The target was a TIGR02646 family protein from Pseudomonadota.

Target sequence: MIKVERPKGSTPKGLVRKGLAELKKHRDLDPKDRKFKAYSDDPVKEKLAELFGRKCMFCESLLAGSQPGDVEHYRPKGKVVICPKTKDAPAQHAAGYYWLAAKWPNLLLSCADCNRPRTQDDCDGNARVIGKANFFPLADETKRASGPWFVLREEPLLLNPCIDDPADHLVFLDDGRVQARLIDGAPSRKGEASIYYLGLARAELLQMRARHARMVRAAIRHTVDALEEHRDPGADLEDLVAFLDPKEAYVGFSRMLINKYMGKYIAALNLPV

Starting binder sequence: MELEEFLPYKPKYMAILRKELPKLDDEQIDYLLAMIVWVSEDMDEFKELFEDYVEEKKKELAAQ

Co-folded model of the target and the binder:
């Protein structure tokens, strides 16, 4: 996950008008009878992919035909499931953020594994039900908004890459494991919640990041060897620059590896870390 | 226009809405103000639309 900028004026054409019409029509209906469709129009997904790349905005896995991704509500539109304290505790519910169903800043591109709960192995091989779904934890659950203005008082625990800098909350290990960054000796609450609810420690994702790390380290080693031997690093340097493209896979992890192992060459080569 | 951008002006316009639309509760007024802000491009457009929305809402309430 990397910090990205949602350009001012980037809202897909017609989203505001159609979204407000839906909201006016459905606001006073029973929550189960509300129908919001404007966010799922093709221009919305295409615009997200254009701005942020064809990758999950959370885990940065590339989106392809077998994993095409979805438009995800950062704040769930329908209902909010309050995290059970134990797996056996009954789920509690809050009203959803129905007024945000078509709000452009609330729309992200996400892969199936980050978005939908499913049974997955974590990095320790333990099966868990992992996925964001309708979970939206707050630092203080008593501050949950019931209307549009009170959203500004919330302290969400899930990272939003358009608002937060994920590098302040997440750290990668060399093998591709992810951990919450320590802030004043304690794990970042946002880091912990994001790893847990988005399943960022899942075994399949760890495996993909570990494979990616081998390619990045090879490009680092070949570039450094060429520079130490006074040779043109050529294609190896081009590969390092390509790994740092904000639309590429696992850029947050690539930045960490390059910052750790390139040393003095980062400034000398003007690398965009 | 985003609600965060409008937030400094909210107390003024909430007070106006409470006075002009006394039949509405604070939740209804909060929602109406948010809708007007969302359709407005800037404060100049907001000031024009606000007067029209208040007048339209008065007519709507009077027809009930």
């Amino acid at each position: 996950m990397i910090k990205v900028e949602r350009p001012k004026g980037s809202t897909p054409k017609g989203l505001v008008r159609k979204g407000l019409a839906e909201l006016k029509k459905h606001r006073d209906l029973d929550p189960k009878d509300r129908k919001f469709k404007a966010y799922s129009d093709d221009p919305v997904k295409e615009k997200l992919a254009e701005l942020f790349g064809r990758k999950c905005m959370f885990c940065e896995s590339l989106l392809a035909g077998s994993q095409p991704g979805d438009v995800e509500h950062y704040r769930p539109k329908g209902k909010v499931v309050i995290c059970p304290k134990t797996k056996d505790a009954p789920a509690q519910h809050a009203a959803g953020y129905y007024w945000l169903a078509a709000k452009w800043p609330n729309l992200l591109l996400s892969c199936a594994d980050c978005n939908r709960p499913r049974t997955q192995d974590d990095c320790d091989g333990n099966a868990r039900v992992i996925g964001k779904a309708n979970f939206f934890p707050l630092a203080d659950e008593t501050k949950r908004a019931s209307g549009p203005w009170f959203v500004l008082r919330e302290e969400p625990l899930l990272l939003n890459p358009c608002i937060d800098d994920p590098a302040d909350h997440l750290v990668f290990l060399d093998d591709g494991r992810v951990q919450a960054r320590l802030i004043d000796g304690a794990p970042s609450r946002k880091g912990e919640a994001s790893i847990y609810y988005l399943g960022l420690a899942r075994a399949e994702l760890l495996q993909m990041r570990a494979r990616h790390a081998r390619m990045v380290r090879a490009a680092i080693r070949h570039t450094v060897d060429a520079l130490e031997e006074h040779r043109d690093p050529g294609a190896d340097l081009e590969d390092l620059v390509a790994f740092l493209d904000p639309k590429e896979a696992y850029v947050g992890f690539s930045r960490m590896l390059i910052n750790k192992y390139m040393g003095k060459y980062i400034a000398a080569l003007n690398l965009p870390v | 226009m985003e609600l965060e951008e409008f937030l400094p002006y909210k107390p003024k316009y909430m007070a106006i809405l409470r006075k002009e639309l006394p039949k509405l509760d604070d939740e209804q007024i909060d929602y109406l103000l948010a809708m007007i802000v969302w359709v407005s491009e800037d404060m100049d457009e907001f000031k024009e639309l606000f007067e029209d929305y208040v007048e339209e809402k008065k007519k709507e309430l009077a027809a009930q």

All structures and binding outcomes described here were predicted by a model, and none was measured in an assay.

The first trial made three substitutions in the starting binder, E2Y, E4I and D30V, and was far inferior by the score. In helix 2, D30 had rested against target W149 and formed a backbone hydrogen bond to it. Near the binder's N-terminus, E4 had lain against target L152, while E2 only grazed the target. The variant could not be placed with confidence. Branched valine may have disturbed the helix beside W149, but its effect was not isolated. The starting design remained the current lead.

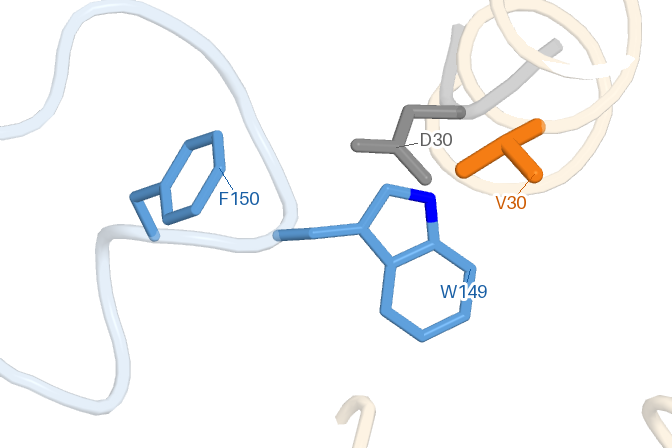
D30V is shown beside target W149 and F150, with the old side chain in gray, the new one in orange and target residues in blue. Dashes in these pictures mark polar contacts in a single prediction; the text counts only contacts that most of the models share.

Trial 2 introduced Q28R, M35A and V37F, all in helix 2, and was expected to enhance affinity greatly. M35 had touched target L20, whereas the smaller A35 met target L23. F37 kept valine's contact with target W149 while offering it an aromatic ring. R28 lay near the like charge of target R27, where glutamine had made no steady contact.

The binder also shifted. Its Y31 gained a hydrogen bond to the backbone of target L23, D30 bonded to W149 through its side chain instead of its backbone, and L3 moved from target P148 to L152 as L7 drew away. Less bulk at 35 and more at 37 plausibly let the helix seat better, though neither was tested alone. All three substitutions were carried forward.

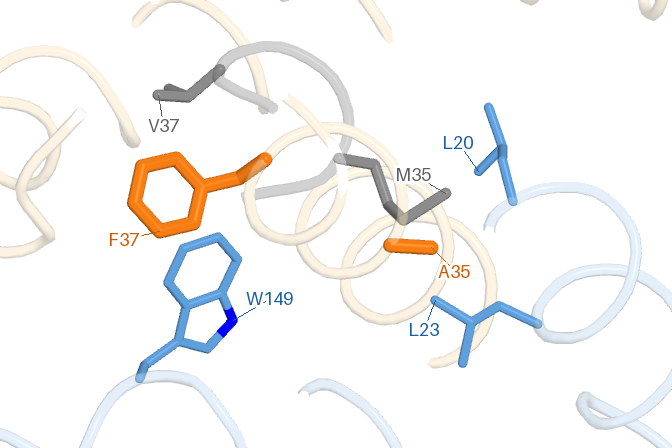
M35A and V37F are shown with target L20, L23 and W149.

With L7M and D30H, trial 3 was far inferior to the current lead by the score. Binder L7, in helix 1, had only brushed target W149 and L152, but D30 had both packed against W149 and hydrogen-bonded to it. No reliable binding mode emerged. A bulkier histidine may have been a poor replacement for a carboxylate, which is well suited to accepting a hydrogen bond from tryptophan.

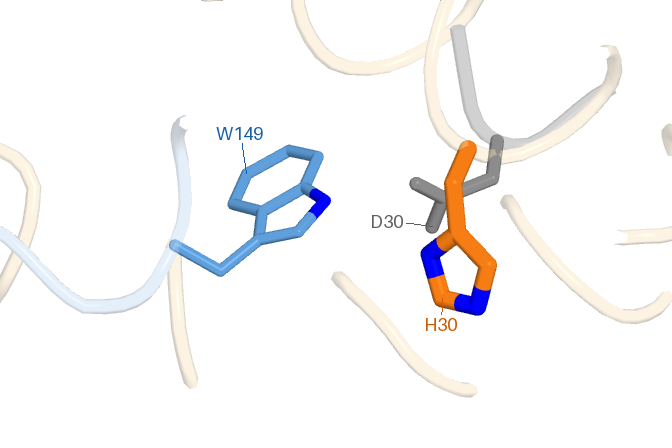
D30H is shown next to target W149.

Trial 4 combined E4W, Y31M and S40D, and a large reduction in affinity was expected. Binder Y31 had nestled among target L23, R27 and Y98, and methionine lacked both its ring and the hydroxyl for bonding to the L23 backbone. S40, in the loop after helix 2, had made a backbone hydrogen bond to target K103, and E4 had touched target L152. With three contact sites altered and the resulting pose uncertain, no single substitution could be blamed.

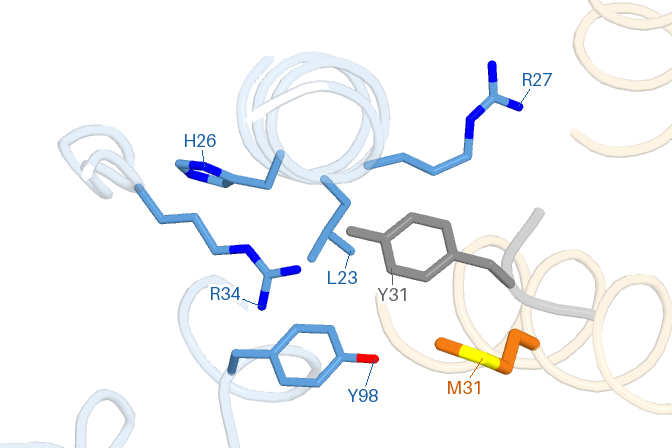
Y31M is shown among target L23, H26, R27, R34 and Y98.

D30S, L33F and E56Y followed in trial 5, which proved far inferior by the score. Binder D30 and L33 had both lain against target W149, while E56 in helix 3 had formed a salt bridge with target K24. The model found no dependable placement for the variant. Tyrosine could not supply that charge pair, and the other two substitutions may have spoiled the fit around the tryptophan.

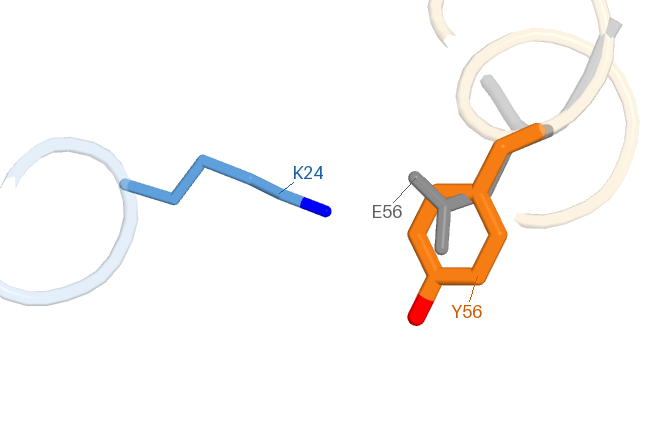
E56Y is shown near target K24, with the variant laid onto the current lead's pose.

In trial 6, K10Q in helix 1 and Y53F in helix 3 were expected to reduce affinity sharply. Q10 still touched target W149, as lysine had. F53 kept tyrosine's contact with target K24 but not with L20, while binder L7 and L32 gained contacts with target W149 and R27, respectively. These modest changes did not readily explain so large a loss.

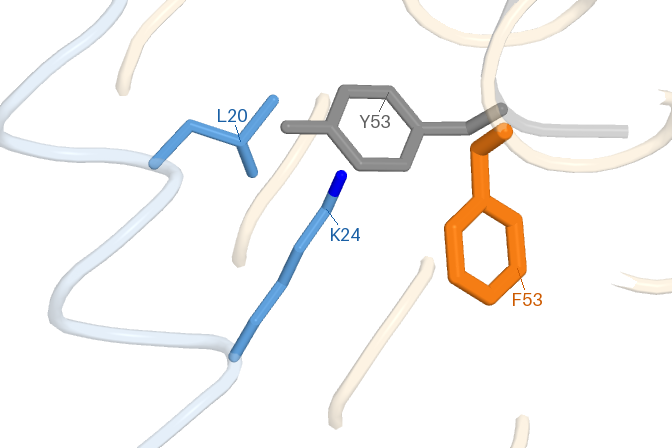
Y53F is shown with target L20 and K24.

Trial 7 placed A35Y and W38E in helix 2, giving a design far inferior by the score. Binder W38 had been surrounded by target W99, L100, K103, P148 and V151, with hydrogen bonds to K103 and the P148 backbone. Glutamate would have put a charge into this largely nonpolar pocket and left much of it empty, while tyrosine added bulk where A35 had met target L23. Either could explain why the variant had no trustworthy pose.

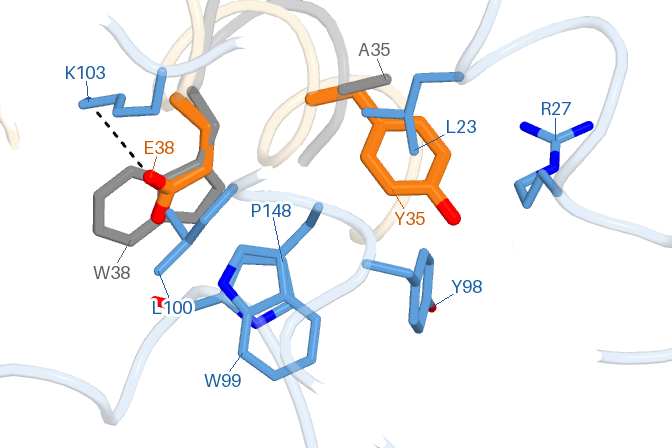
W38E and A35Y are shown with target L23, Y98, W99, L100, K103 and P148.

The substitutions of trial 8, L3Y, V39F and E41D, were expected to reduce affinity greatly. Binder L3 had touched target W149 and L152, V39 had sat against target V16 and L20, and the loop residue E41 had hydrogen-bonded to the backbone of target G9. The variant's position was unresolved. The two rings may have crowded sites suited to aliphatic side chains, and aspartate may have been too short for the bond.

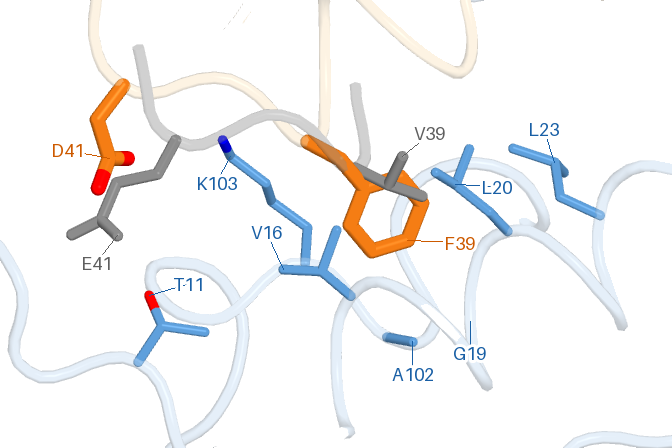
V39F and E41D are shown with target residues including T11, V16 and L20.

Trial 9 altered helix 2 with Y31E, A35Y and V39Y, and by the score it was far inferior. E31 formed a salt bridge with target R27 and a hydrogen bond to Y98, but gave up tyrosine's contacts with L23. Binder Y35 reached beyond L23 to target Y98 and W99, and Y39 bonded to the target backbone at W99, A102 and K103. Meanwhile, binder S40 lost its hydrogen bond to K103. The added contacts brought no net benefit, perhaps because two large rings strained a closely fitting helix face.

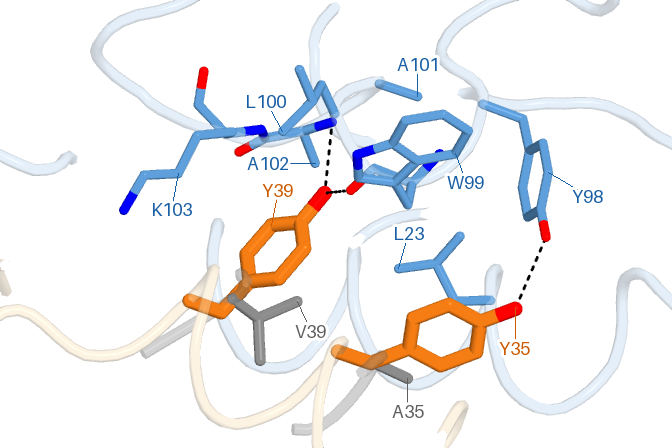
V39Y and A35Y are shown with target L23 and the stretch from Y98 to K103.

For trial 10, L3R, A35M and E56D, a steep fall in affinity was expected. Arginine put a charge where binder L3 had met target W149 and L152, methionine restored bulk beside target L23, and aspartate shortened the acid that had paired with target K24. No confident arrangement was found. Because the starting binder had docked with M35, that residue was evidently tolerable in at least one setting.

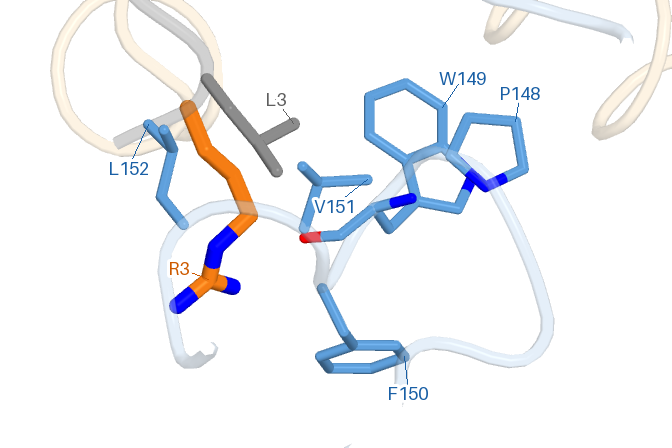
L3R is shown beside the target loop from P148 to L152.

Trial 11 made one substitution in each helix, Y13F, E27D and D52E, and was superior by the score. None of the original residues had held a steady contact with the target. F13 still had none and D27 only grazed target R27, but E52 formed a salt bridge with target R17. Glutamate's extra reach was the likeliest source of the gain, although it was not tested separately. This design became the current lead.

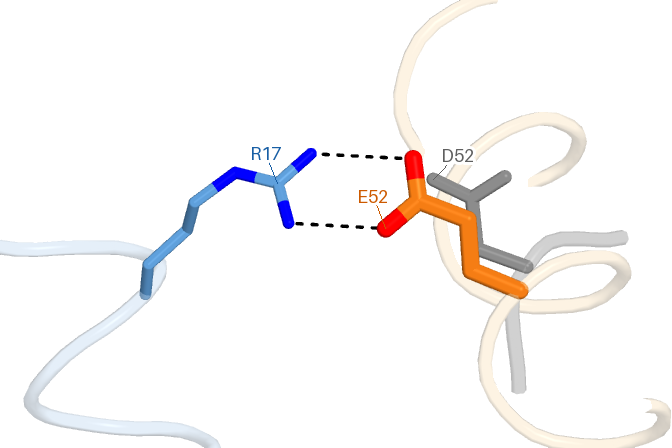
D52E is shown with target R17.

D27Y, A34M and E48W, in trial 12, were expected to reduce affinity substantially. Binder D27 and E48 had been peripheral, lightly touching target R27 and R17, respectively, whereas A34 in helix 2 had sat directly against target P148 and W149. The model could not settle on a pose. There may have been no room for methionine against that loop, though replacing two acids near arginines could also have contributed.

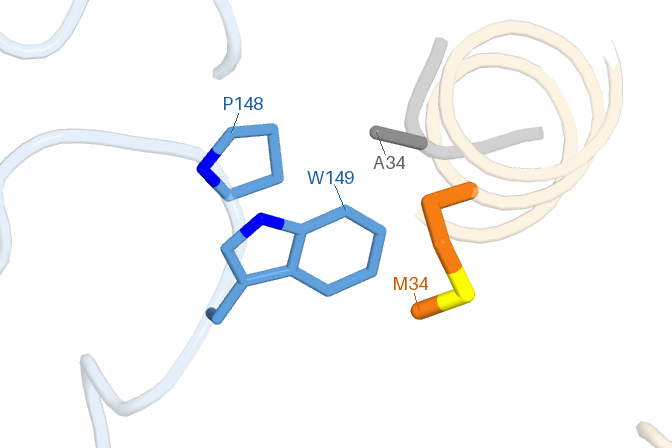
A34M is shown with target P148 and W149.

Trial 13 paired L32M in helix 2 with E45Q in helix 3 and was expected to enhance affinity. M32 reached target K24, where leucine had made no lasting contact, and binder Y53 eased away from that lysine. Q45 touched target V16, as glutamate had. Flexible methionine may have suited the lysine's hydrocarbon stem, and a neutral amide may have been easier than a charge to hold against valine. Both substitutions were kept in the current lead.

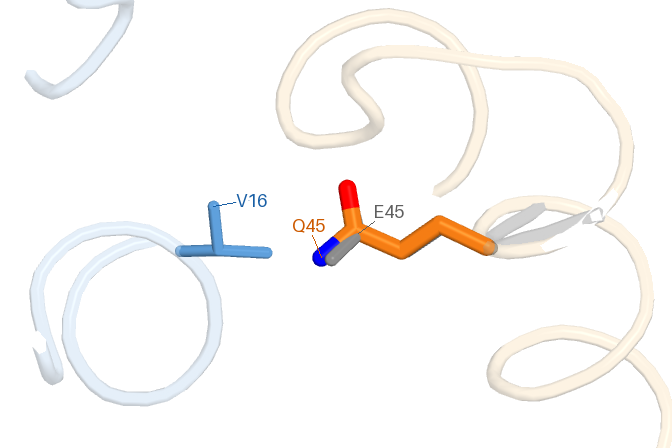
E45Q is shown beside target V16.

R28E and E52D left trial 14 about level with the current lead by the score. Binder R28 had formed a salt bridge with target D28 while lying near the like charge of target R27, and E28 paired with R27 instead. Shortening binder E52 removed its bridge to target R17. A gain at one site may have offset a loss at the other, or both may have mattered little. Neither substitution was retained.

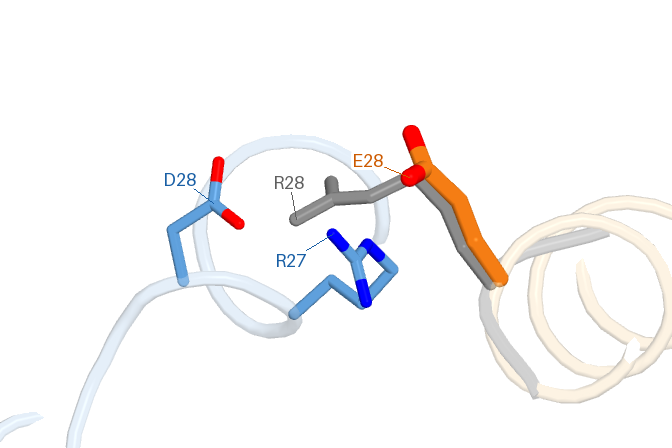
Binder R28E is shown with target R27 and D28.

Trial 15, with I36R in helix 2 and L49M in helix 3, was inferior by the score. Both original residues had rested on target L20. R36 kept that contact but brought a positive charge near target K24, and M49 spread across target V16, R17 and L20. Binder M32 and Q45 lost their contacts with K24 and V16, respectively. Charge repulsion and displacement of these neighbors were both plausible causes.

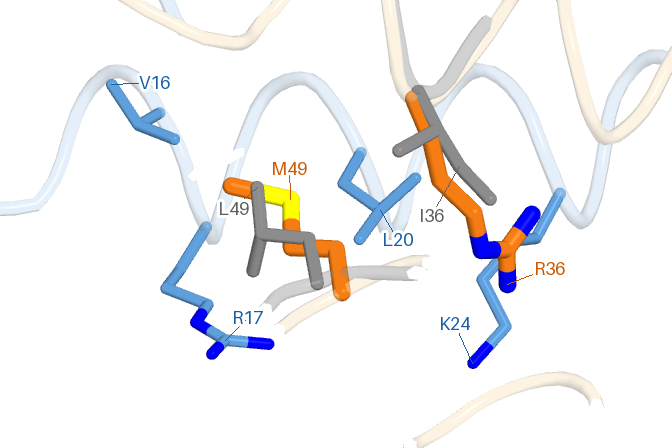
L49M and I36R are shown with target V16, R17, L20 and K24.

In trial 16, helix 3 received E48T, Y53K and E56R, which were expected to reduce affinity. In the current lead, E48 and E56 formed salt bridges with target R17 and K24, and neither replacement held a steady contact. K53 touched target L20, whereas tyrosine had only skimmed K24. Binder W38 gained packing against target K103, but M32 lost K24. Making this helix more positive probably suited the basic target surface poorly.

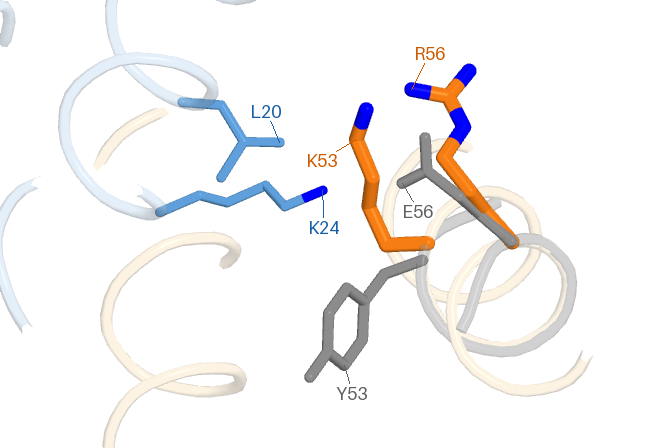
Y53K and E56R are shown with target L20 and K24.

Trial 17 introduced L3V, L7F and L33W and was far inferior by the score. V3 retained target L152 but no longer reached W149, and neither F7 nor W33 made a steady contact, although L33 had lain against W149. Binder F6 and K10 also lost that tryptophan, and M32 lost target K24. The larger rings may have pushed helix 1 away from W149, a cost that new contacts from binder L49 and Y53 apparently did not repay.

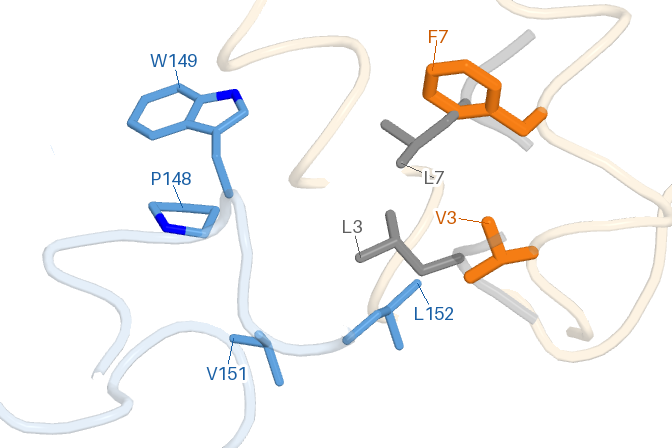
L3V and L7F are shown with target P148, W149, V151 and L152.

The best design overall came from trial 13 and carried Y13F, E27D, Q28R, L32M, M35A, V37F, E45Q and D52E. It was far superior to the starting binder by the score, and its interface was predicted with confidence.

Final binder sequence: MELEEFLPYKPKFMAILRKELPKLDDDRIDYMLAAIFWVSEDMDQFKELFEEYVEEKKKELAAQ

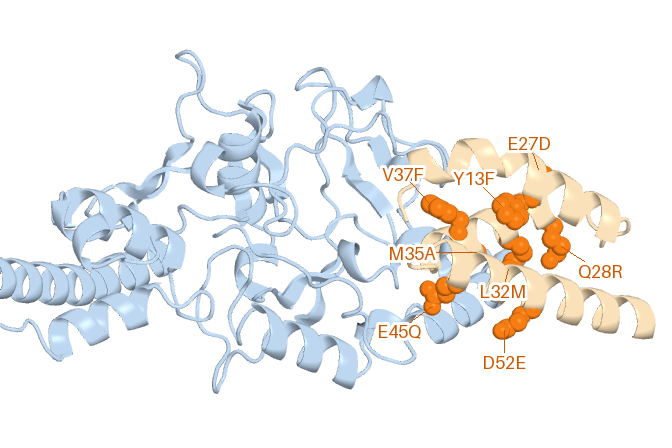
The final complex is shown with the target in pale blue, the binder in pale orange and side chains that differ from the start as orange spheres.

Since every trial changed several residues, the preferences at single positions remained inferences. Above all, the predictions favored a binder that enclosed target W149, using nonpolar L3, F6, L33 and F37, the long side chain of K10, a small A34 and a hydrogen-bonding D30. They also favored two aromatic anchors on helix 2: W38 among target W99, L100, P148 and V151, and Y31 against target L23, R27 and Y98. Backbone hydrogen bonds from binder W38 and S40 held target K103.

Along the target helix bearing V16, L20, L23 and K24, the favored binder residues were a small A35, aliphatic I36, V39 and L49, a flexible M32 and a neutral Q45. Binder glutamates at 48, 52 and 56 complemented target R17 and K24, while position 28 appeared to accept either charge. The predictions disfavored designs that replaced binder D30, Y31 or W38, enlarged positions 33, 34, 35 or 39, or brought positive charge near target K24, even when new contacts appeared. They also disfavored the seemingly mild pairing of K10Q and Y53F.